The DUF721 domain-containing protein presents a mostly helical site where hydrophobic side chains lie among polar and charged ones. A binder must cover the oily patches while leaving the polar groups with partners or access to water.

Target sequence: MSRVARKTAVSLSEAIQEYLKVAKLSAGLNTQRIFAAWDAASGAGRYTVRRFFRDGRLYITVDSSVVRSQLSFQRDVLIEKINALLAQDELFTRDDARVGIVKELILK

Starting antibody Fv: VH: QVQLVQSGAEVKKPGASVKVSCKASGYTFTKYIINWMRQAPGQGLEWMGWISPEDGHTTYADKFQGRVTFTLDTSISTAYMELSRLRSDDTAVYYCARALDDNSFALDYWGQGTLVTVSS VL: DVVMTQSPLSLPVTLGQPASISCRSSQSLVDSNGKNILHWYLQKPGQSPQLLIYLASNRASGVPDRFSGSGSGTDFTLKISRVEAEDVGVYYCMQAFQLQSTFGQGTKLEIK

Folding the sequences together gives this model.
């Protein structure tokens, strides 16, 4: 165990880089909360092969066309449930809790 | 003349397993998913899950997850349901039924039912 | 899971009179194309269930036109315009909207 005892002023560049690192970690944690909300809302986590989220779109790949067909009935309801779960998720960081995070569900 | 014919009645002791068969005829077996339901004496219908003969994929009702297994023998157009670690409250008539299509999942043809009695 | 609630649970009806059975879901069953993924079955005494109505309003093959289904979203109704002796049995609604399908408790129709 050892600490650097020296106090140094953080440059503006170093502060910007540290902020960007923290922001990237927060975005990664948010994505994991979105995937957890998918599993909870759908009950289809065990059938989900891939999860991907970008620009308000949640992409879900499932391992069965029959499961995909049945999930497609629920597209609008699942978006609402996911966003409701995220609105109450203390681990999810958001700018405005009243704006839906997932805007579109893409089933593959 | 779509027909689903199930195996005969079974009497089992608690802790045993039972395997019910459902033989399909009159249609292309691999095109329609098979659902399983049960009905305890004097009670309502309870959904247990389904299996797709096309790819063998299964979905189980949460209540039965870990105790029920659906299998197929496509060479004889037959689906099977096996329920393990039987208890007296598993006494019921067990039904297979096919789903009409993946647009509705309506159950258009049902087997005649198989009574499974679990008693000490 | 979606809870399906039927009413009444017991329905005594005079022969030749109309009958109406209600089914309510704990959440909407309408898909993005406007389909209601809700089905009705009849189980006559001593028989397997048989499909009556699928997708809320479509009569299955061989079902008499005195049976009709209506409703959308969370509230659904099965109507029999004139009850006949052969209509005795237990009526079930079923949702297949979720991966976990569920049935209502059943409505026992009997002639009084």
């Amino acid at each position: 165990m050892s600490r650097v005892a020296r106090k140094t002023a953080v440059s503006l560049s170093e502060a910007i880089q540290e902020y960007l690192k923290v922001a990237k970690l927060s975005a990664g944690l948010n994505t994991q909360r979105i995937f957890a909300a998918w599993d909870a809302a759908s009950g289809a986590g065990r059938y989900t092969v891939r999860r991907f989220f970008r620009d308000g779109r949640l992409y879900i790949t499932v391992d069965s066309s029959v499961v995909r067909s049945q999930l497609s009935f629920q597209r609008d309801v699942l978006i609402e449930k996911i966003n409701a779960l995220l609105a109450q998720d203390e681990l999810f960081t958001r700018d405005d809790a009243r704006v839906g995070i997932v805007k579109e569900l893409i089933l593959k | 003349q779509v027909q689903l014919v199930q195996s005969g009645a079974e009497v089992k002791k608690p802790g045993a397993s039972v395997k019910v068969s459902c033989k399909a005829s009159g249609y292309t077996f691999t095109k329609y998913i098979i659902n399983w339901m049960r009905q305890a004496p004097g009670q309502g219908l309870e959904w247990m899950g389904w299996i797709s003969p096309e790819d063998g994929h299964t979905t189980y009702a949460d209540k039965f997850q870990g105790r029920v297994t659906f299998t197929l023998d496509t060479s004889i157009s037959t689906a099977y349901m096996e329920l393990s670690r039987l208890r007296s409250d598993d006494t019921a008539v067990y039904y297979c039924a096919r789903a009409l299509d993946d647009n509705s999942f309506a159950l258009d043809y049902w087997g005649q039912g198989t009574l499974v009695t679990v008693s000490s | 899971d979606v809870v399906m609630t039927q009413s009444p649970l017991s329905l005594p009806v005079t022969l030749g009179q109309p009958a109406s059975i209600s089914c309510r879901s704990s959440q909407s069953l309408v898909d993005s194309n406007g389909k209601n993924i809700l089905h009705w079955y009849l189980q006559k005494p001593g028989q397997s269930p048989q499909l009556l109505i699928y997708l809320a309003s479509n009569r299955a093959s061989g079902v008499p036109d005195r049976f009709s289904g209506s409703g959308s979203g969370t509230d659904f109704t099965l109507k029999i315009s004139r009850v006949e002796a052969e209509d005795v049995g237990v009526y079930y609604c079923m949702q297949a909207f979720q991966l976990q399908s569920t049935f209502g408790q059943g409505t026992k129709l009997e002639i009084k």

All structures and binding changes here are computed, and none is measured. Numbering runs sequentially along each chain. Binder residues carry VH or VL, and unlabelled residues belong to the target.

Trial 1 changes I to Q at VL position 37, and predicted affinity falls as a result. Both side chains lie against F73 from CDR-L1. Although new hydrogen bonds form elsewhere, an amide is probably a poorer neighbour for that ring than a hydrocarbon.

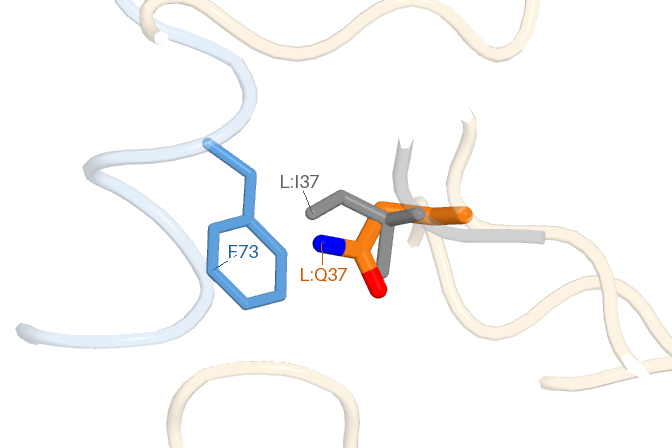
I to Q at VL position 37 beside F73, with the old side chain gray, the new orange and target residues blue. In every panel, a dashed line is a polar contact in that particular model; some don't hold up in repeat predictions, and the text doesn't count them.

Trial 2, F to V at VH position 105, has a prediction that is quickly summed up: far worse. This CDR-H3 phenylalanine rests against V66, Q70 and F73. With valine, which is presumably too short to span them, the complex cannot be modelled reliably.

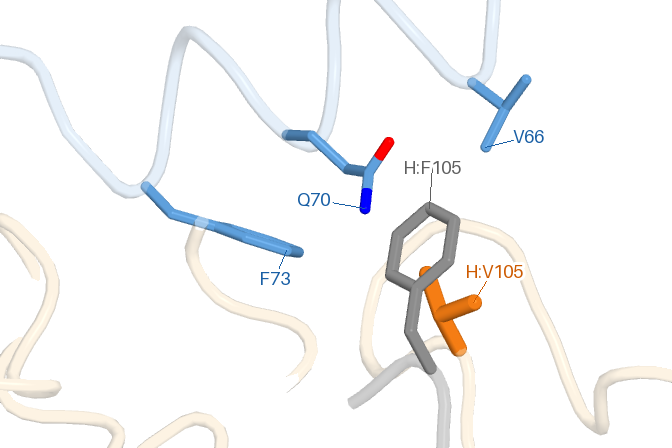
F to V at VH position 105, with V66, Q70 and F73.

Trial 3 makes F to L at VH position 105. Predicted affinity: greatly worsened. Leucine is larger than valine, yet again no dependable binding arrangement emerges, suggesting that hydrophobicity alone cannot replace the ring.

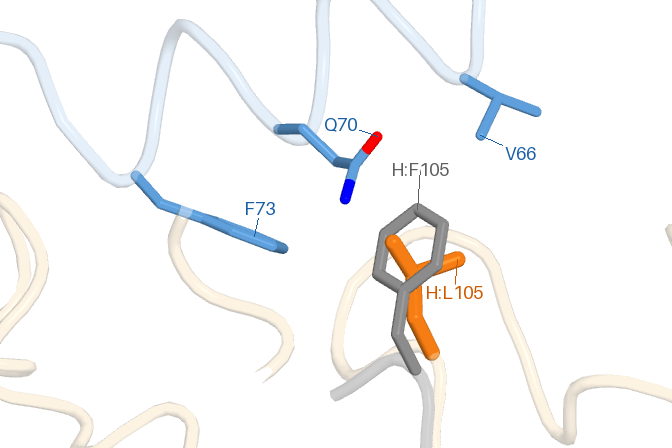
F to L at VH position 105, with V66, Q70 and F73.

As a result of trial 4, D to K at VL position 31, modelled affinity declines. Either residue touches F73. The charge reversal comes with a new salt bridge between VH D62 and R46, but VH D102 loses its hydrogen bond to S69, possibly an unfavorable exchange.

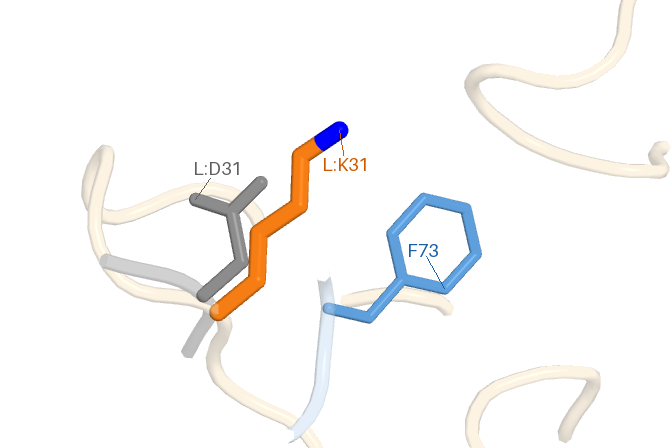
D to K at VL position 31, beside F73.

For trial 5, Q to Y at VL position 98, the prediction in a word is better. This CDR-L3 position keeps its contact with Q74 but gives up a backbone hydrogen bond to Q70. Elsewhere, Y47 trades packing for hydrogen bonds with VH T58 and VH T59, and VH F105 reaches S69. The tyrosine ring may offer Q74 a broader surface. This design becomes the running best.

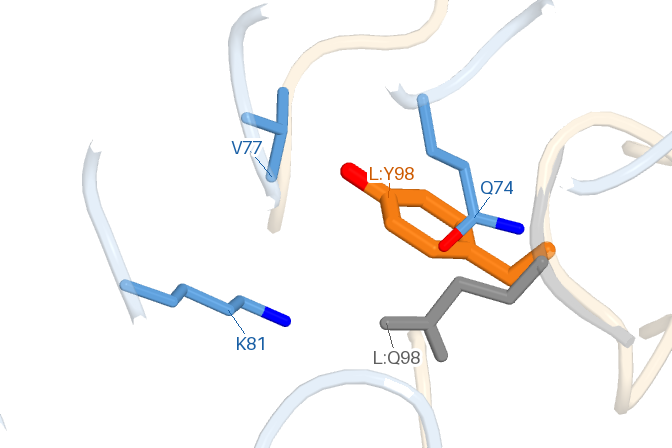
Q to Y at VL position 98, with Q74, V77 and K81.

Trial 6 makes F to I at VL position 97. Computed affinity: sharply reduced. The phenylalanine lies against F73, Q74 and V77, with a backbone hydrogen bond to Q74. The isoleucine variant cannot be placed on the target with any certainty.

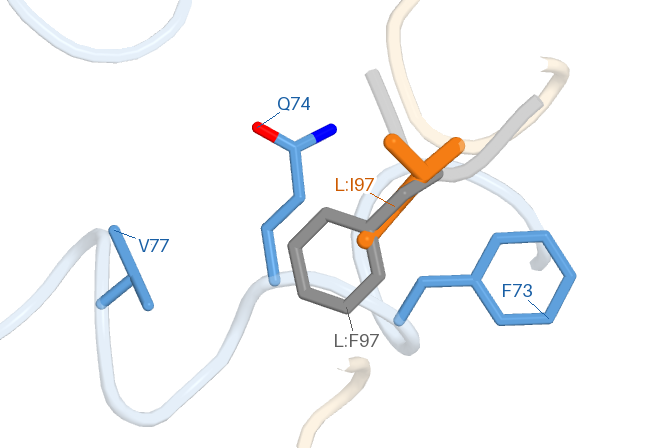
F to I at VL position 97, with F73, Q74 and V77.

As a result of trial 7, F to L at VL position 97, much predicted affinity is lost. Leucine likewise yields no trustworthy complex. Since differently branched replacements fare alike, the missing ring is the likely cause.

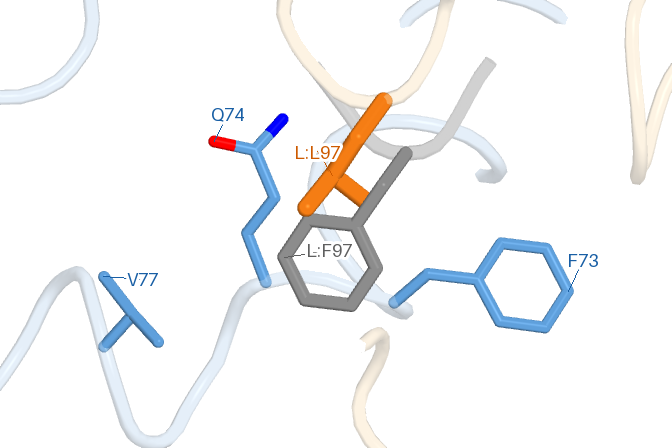
F to L at VL position 97, with F73, Q74 and V77.

Trial 8, N to F at VH position 103, is in short predicted to be far worse. The asparagine only grazes F73, and the variant has no reliable docked structure. So faint a contact does not explain the loss, although a bulky ring might disturb CDR-H3.

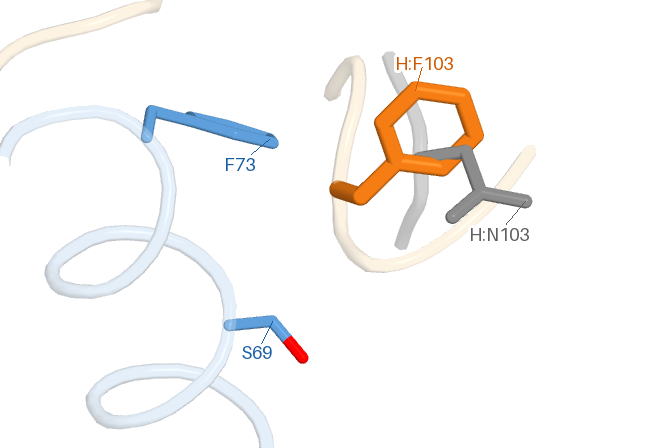
N to F at VH position 103, overlaid on the earlier design's pose, with S69 and F73.

Trial 9 makes L to I at VL position 99. Expected affinity: much lower. Leucine touches A44, Q70 and L71, whereas isoleucine misses Q70, and the backbone hydrogen bond from VH T58 to Y47 also disappears. These side chains are isomers, which points to shape as the cause.

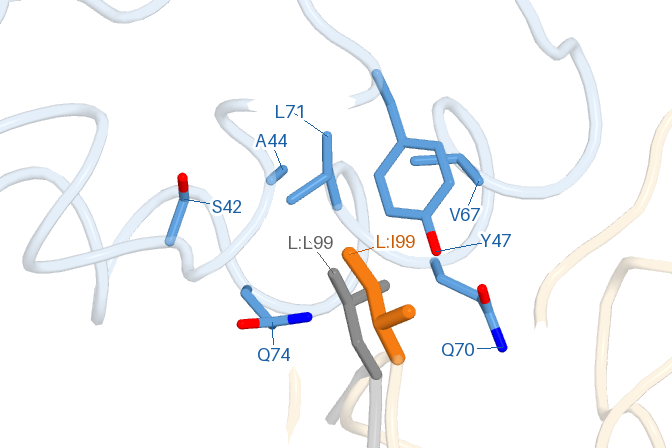
L to I at VL position 99, with A44, Y47, V67, Q70 and L71.

Trial 10 repeats F to L at VH position 105, now alongside VL Y98, and predicted affinity drops steeply as a result. Here the ring covers S69 as well as V66, Q70 and F73. Leucine again leaves the binding mode unresolved.

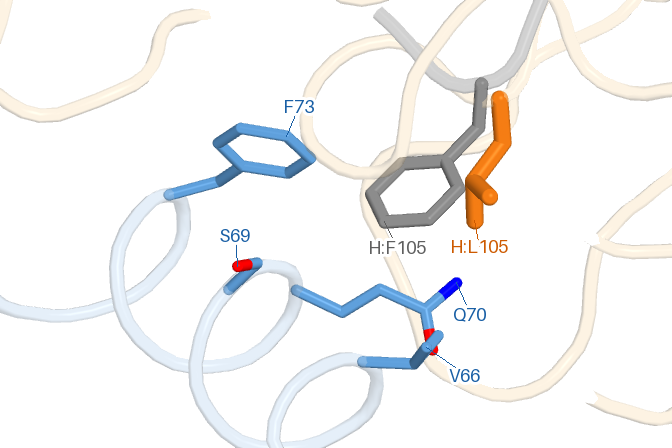
F to L at VH position 105, overlaid on the earlier design's pose, with V66, S69, Q70 and F73.

For trial 11, I to L at VH position 33, the computed verdict in a word is better. Both isomers contact V66 from CDR-H1. VH F105 leaves S69, but the backbones of VL A96 and VL Y98 now hydrogen-bond to Q70, and VL L99 regains Y47. The altered branching may let the whole Fv settle more favorably. The mutation joins VL Y98 in the running best.

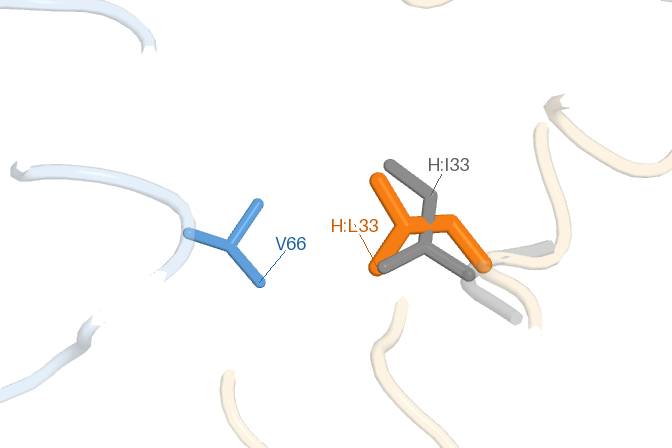
I to L at VH position 33, beside V66.

Trial 12 makes the reversion Y to Q at VL position 98. Predicted affinity: worsened. The backbone hydrogen bond to Q70 survives, but packing against Q74 is lost, as is the contact between VL K35 and F73. Tyrosine is thus preferred in both backgrounds, plausibly for its larger surface.

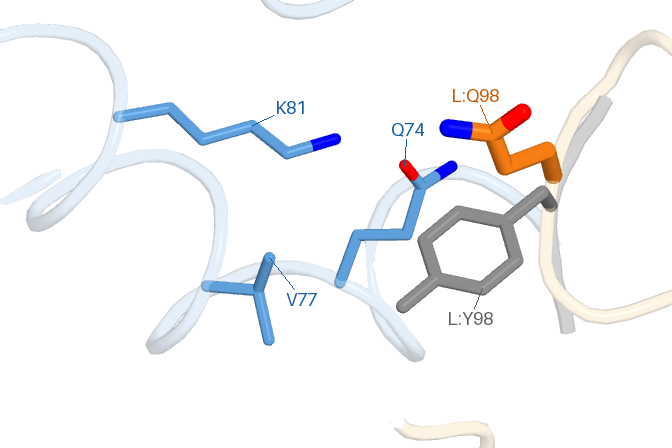
Y to Q at VL position 98, with Q74, V77 and K81.

As a result of trial 13, H to F at VH position 57, modelled affinity rises. This CDR-H2 histidine hydrogen-bonds to the backbone and side chain of D63 and lies against D63 and S64. Phenylalanine forfeits the bonds but keeps the packing and extends it to Y47 and V67. The added nonpolar contact apparently outweighs the polar loss, and the mutation is carried forward.

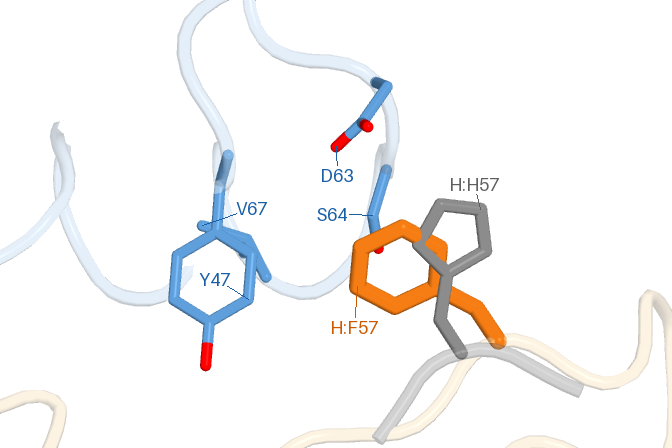
H to F at VH position 57, with Y47, D63, S64 and V67.

Trial 14, F to N at VH position 105, can be summed up as far worse in predicted binding. Asparagine holds no lasting contact where the ring meets V66, Q70 and F73. Its neighbours VH D102 and VH N103 find new hydrogen bonds, which seem unable to make up for the lost packing.

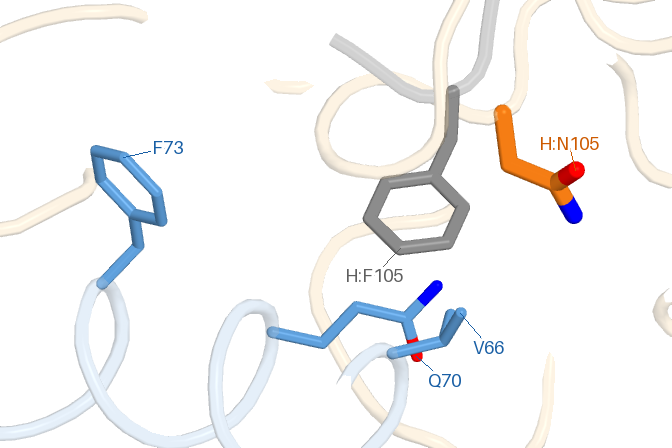
F to N at VH position 105, with V66, Q70 and F73.

Trial 15 repeats L to I at VL position 99 in the running best. Computed affinity: greatly worsened. Isoleucine retains A44, Y47 and L71 but loses V67 and Q70. Both trials of this mutation lose Q70, suggesting that branching nearer the backbone fits this spot poorly.

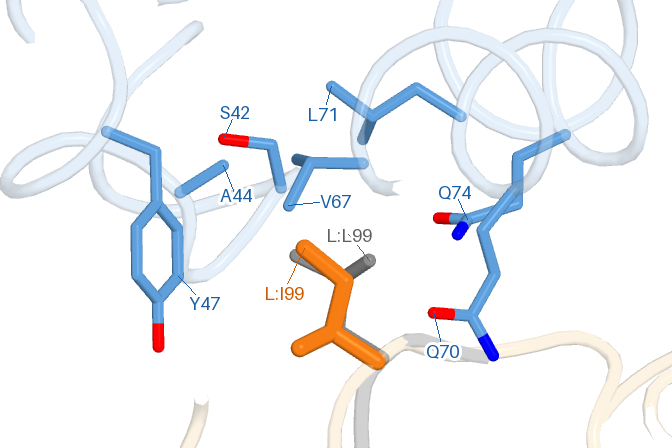
L to I at VL position 99, with A44, Y47, V67, Q70 and L71.

As a result of trial 16, W to Y at VH position 50, predicted affinity decreases. Tryptophan covers V66 and V67. Tyrosine keeps V66 and adds a hydrogen bond to Q70, but releases V67, while VH T59 and VH Q65 lose their packing against Y47 and R46. The wider indole probably suits the adjacent valines better.

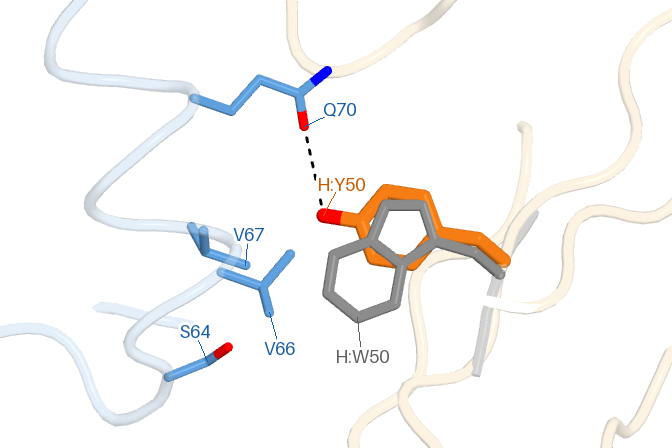
W to Y at VH position 50, with S64, V66, V67 and Q70.

The best design overall comes from trial 13 and combines Q to Y at VL position 98, I to L at VH position 33 and H to F at VH position 57. It is predicted to bind far better than the starting Fv, with a confidently modelled interface.

Final sequence: VH: QVQLVQSGAEVKKPGASVKVSCKASGYTFTKYLINWMRQAPGQGLEWMGWISPEDGFTTYADKFQGRVTFTLDTSISTAYMELSRLRSDDTAVYYCARALDDNSFALDYWGQGTLVTVSS VL: DVVMTQSPLSLPVTLGQPASISCRSSQSLVDSNGKNILHWYLQKPGQSPQLLIYLASNRASGVPDRFSGSGSGTDFTLKISRVEAEDVGVYYCMQAFYLQSTFGQGTKLEIK

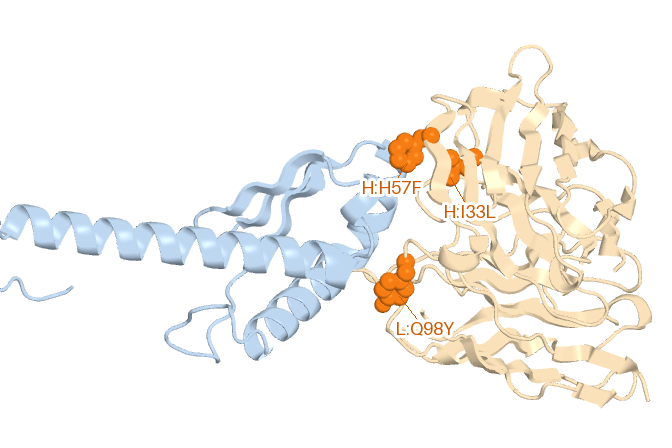
The whole final complex, with the target pale blue, the binder pale orange and side chains that differ from the start as orange spheres.

The predictions favor an interface carried by phenylalanines at VH 105 and VL 97, both against F73, and by leucine at VL 99 among A44, Y47, V67, Q70 and L71. Around these, they favor tryptophan at VH 50 and leucine at VH 33 over V66, phenylalanine at VH 57 reaching Y47 and V67, and tyrosine at VL 98 against Q74. The CDR-L3 backbone supplies hydrogen-bond partners for Q70 and Q74.

They disfavor smaller, nonaromatic replacements for the central phenylalanines, isoleucine at VL 99, phenylalanine at VH 103, glutamine at VL 37 and lysine at VL 31. On this surface, an extra hydrogen bond is not expected to repay the loss of well-fitted nonpolar contact.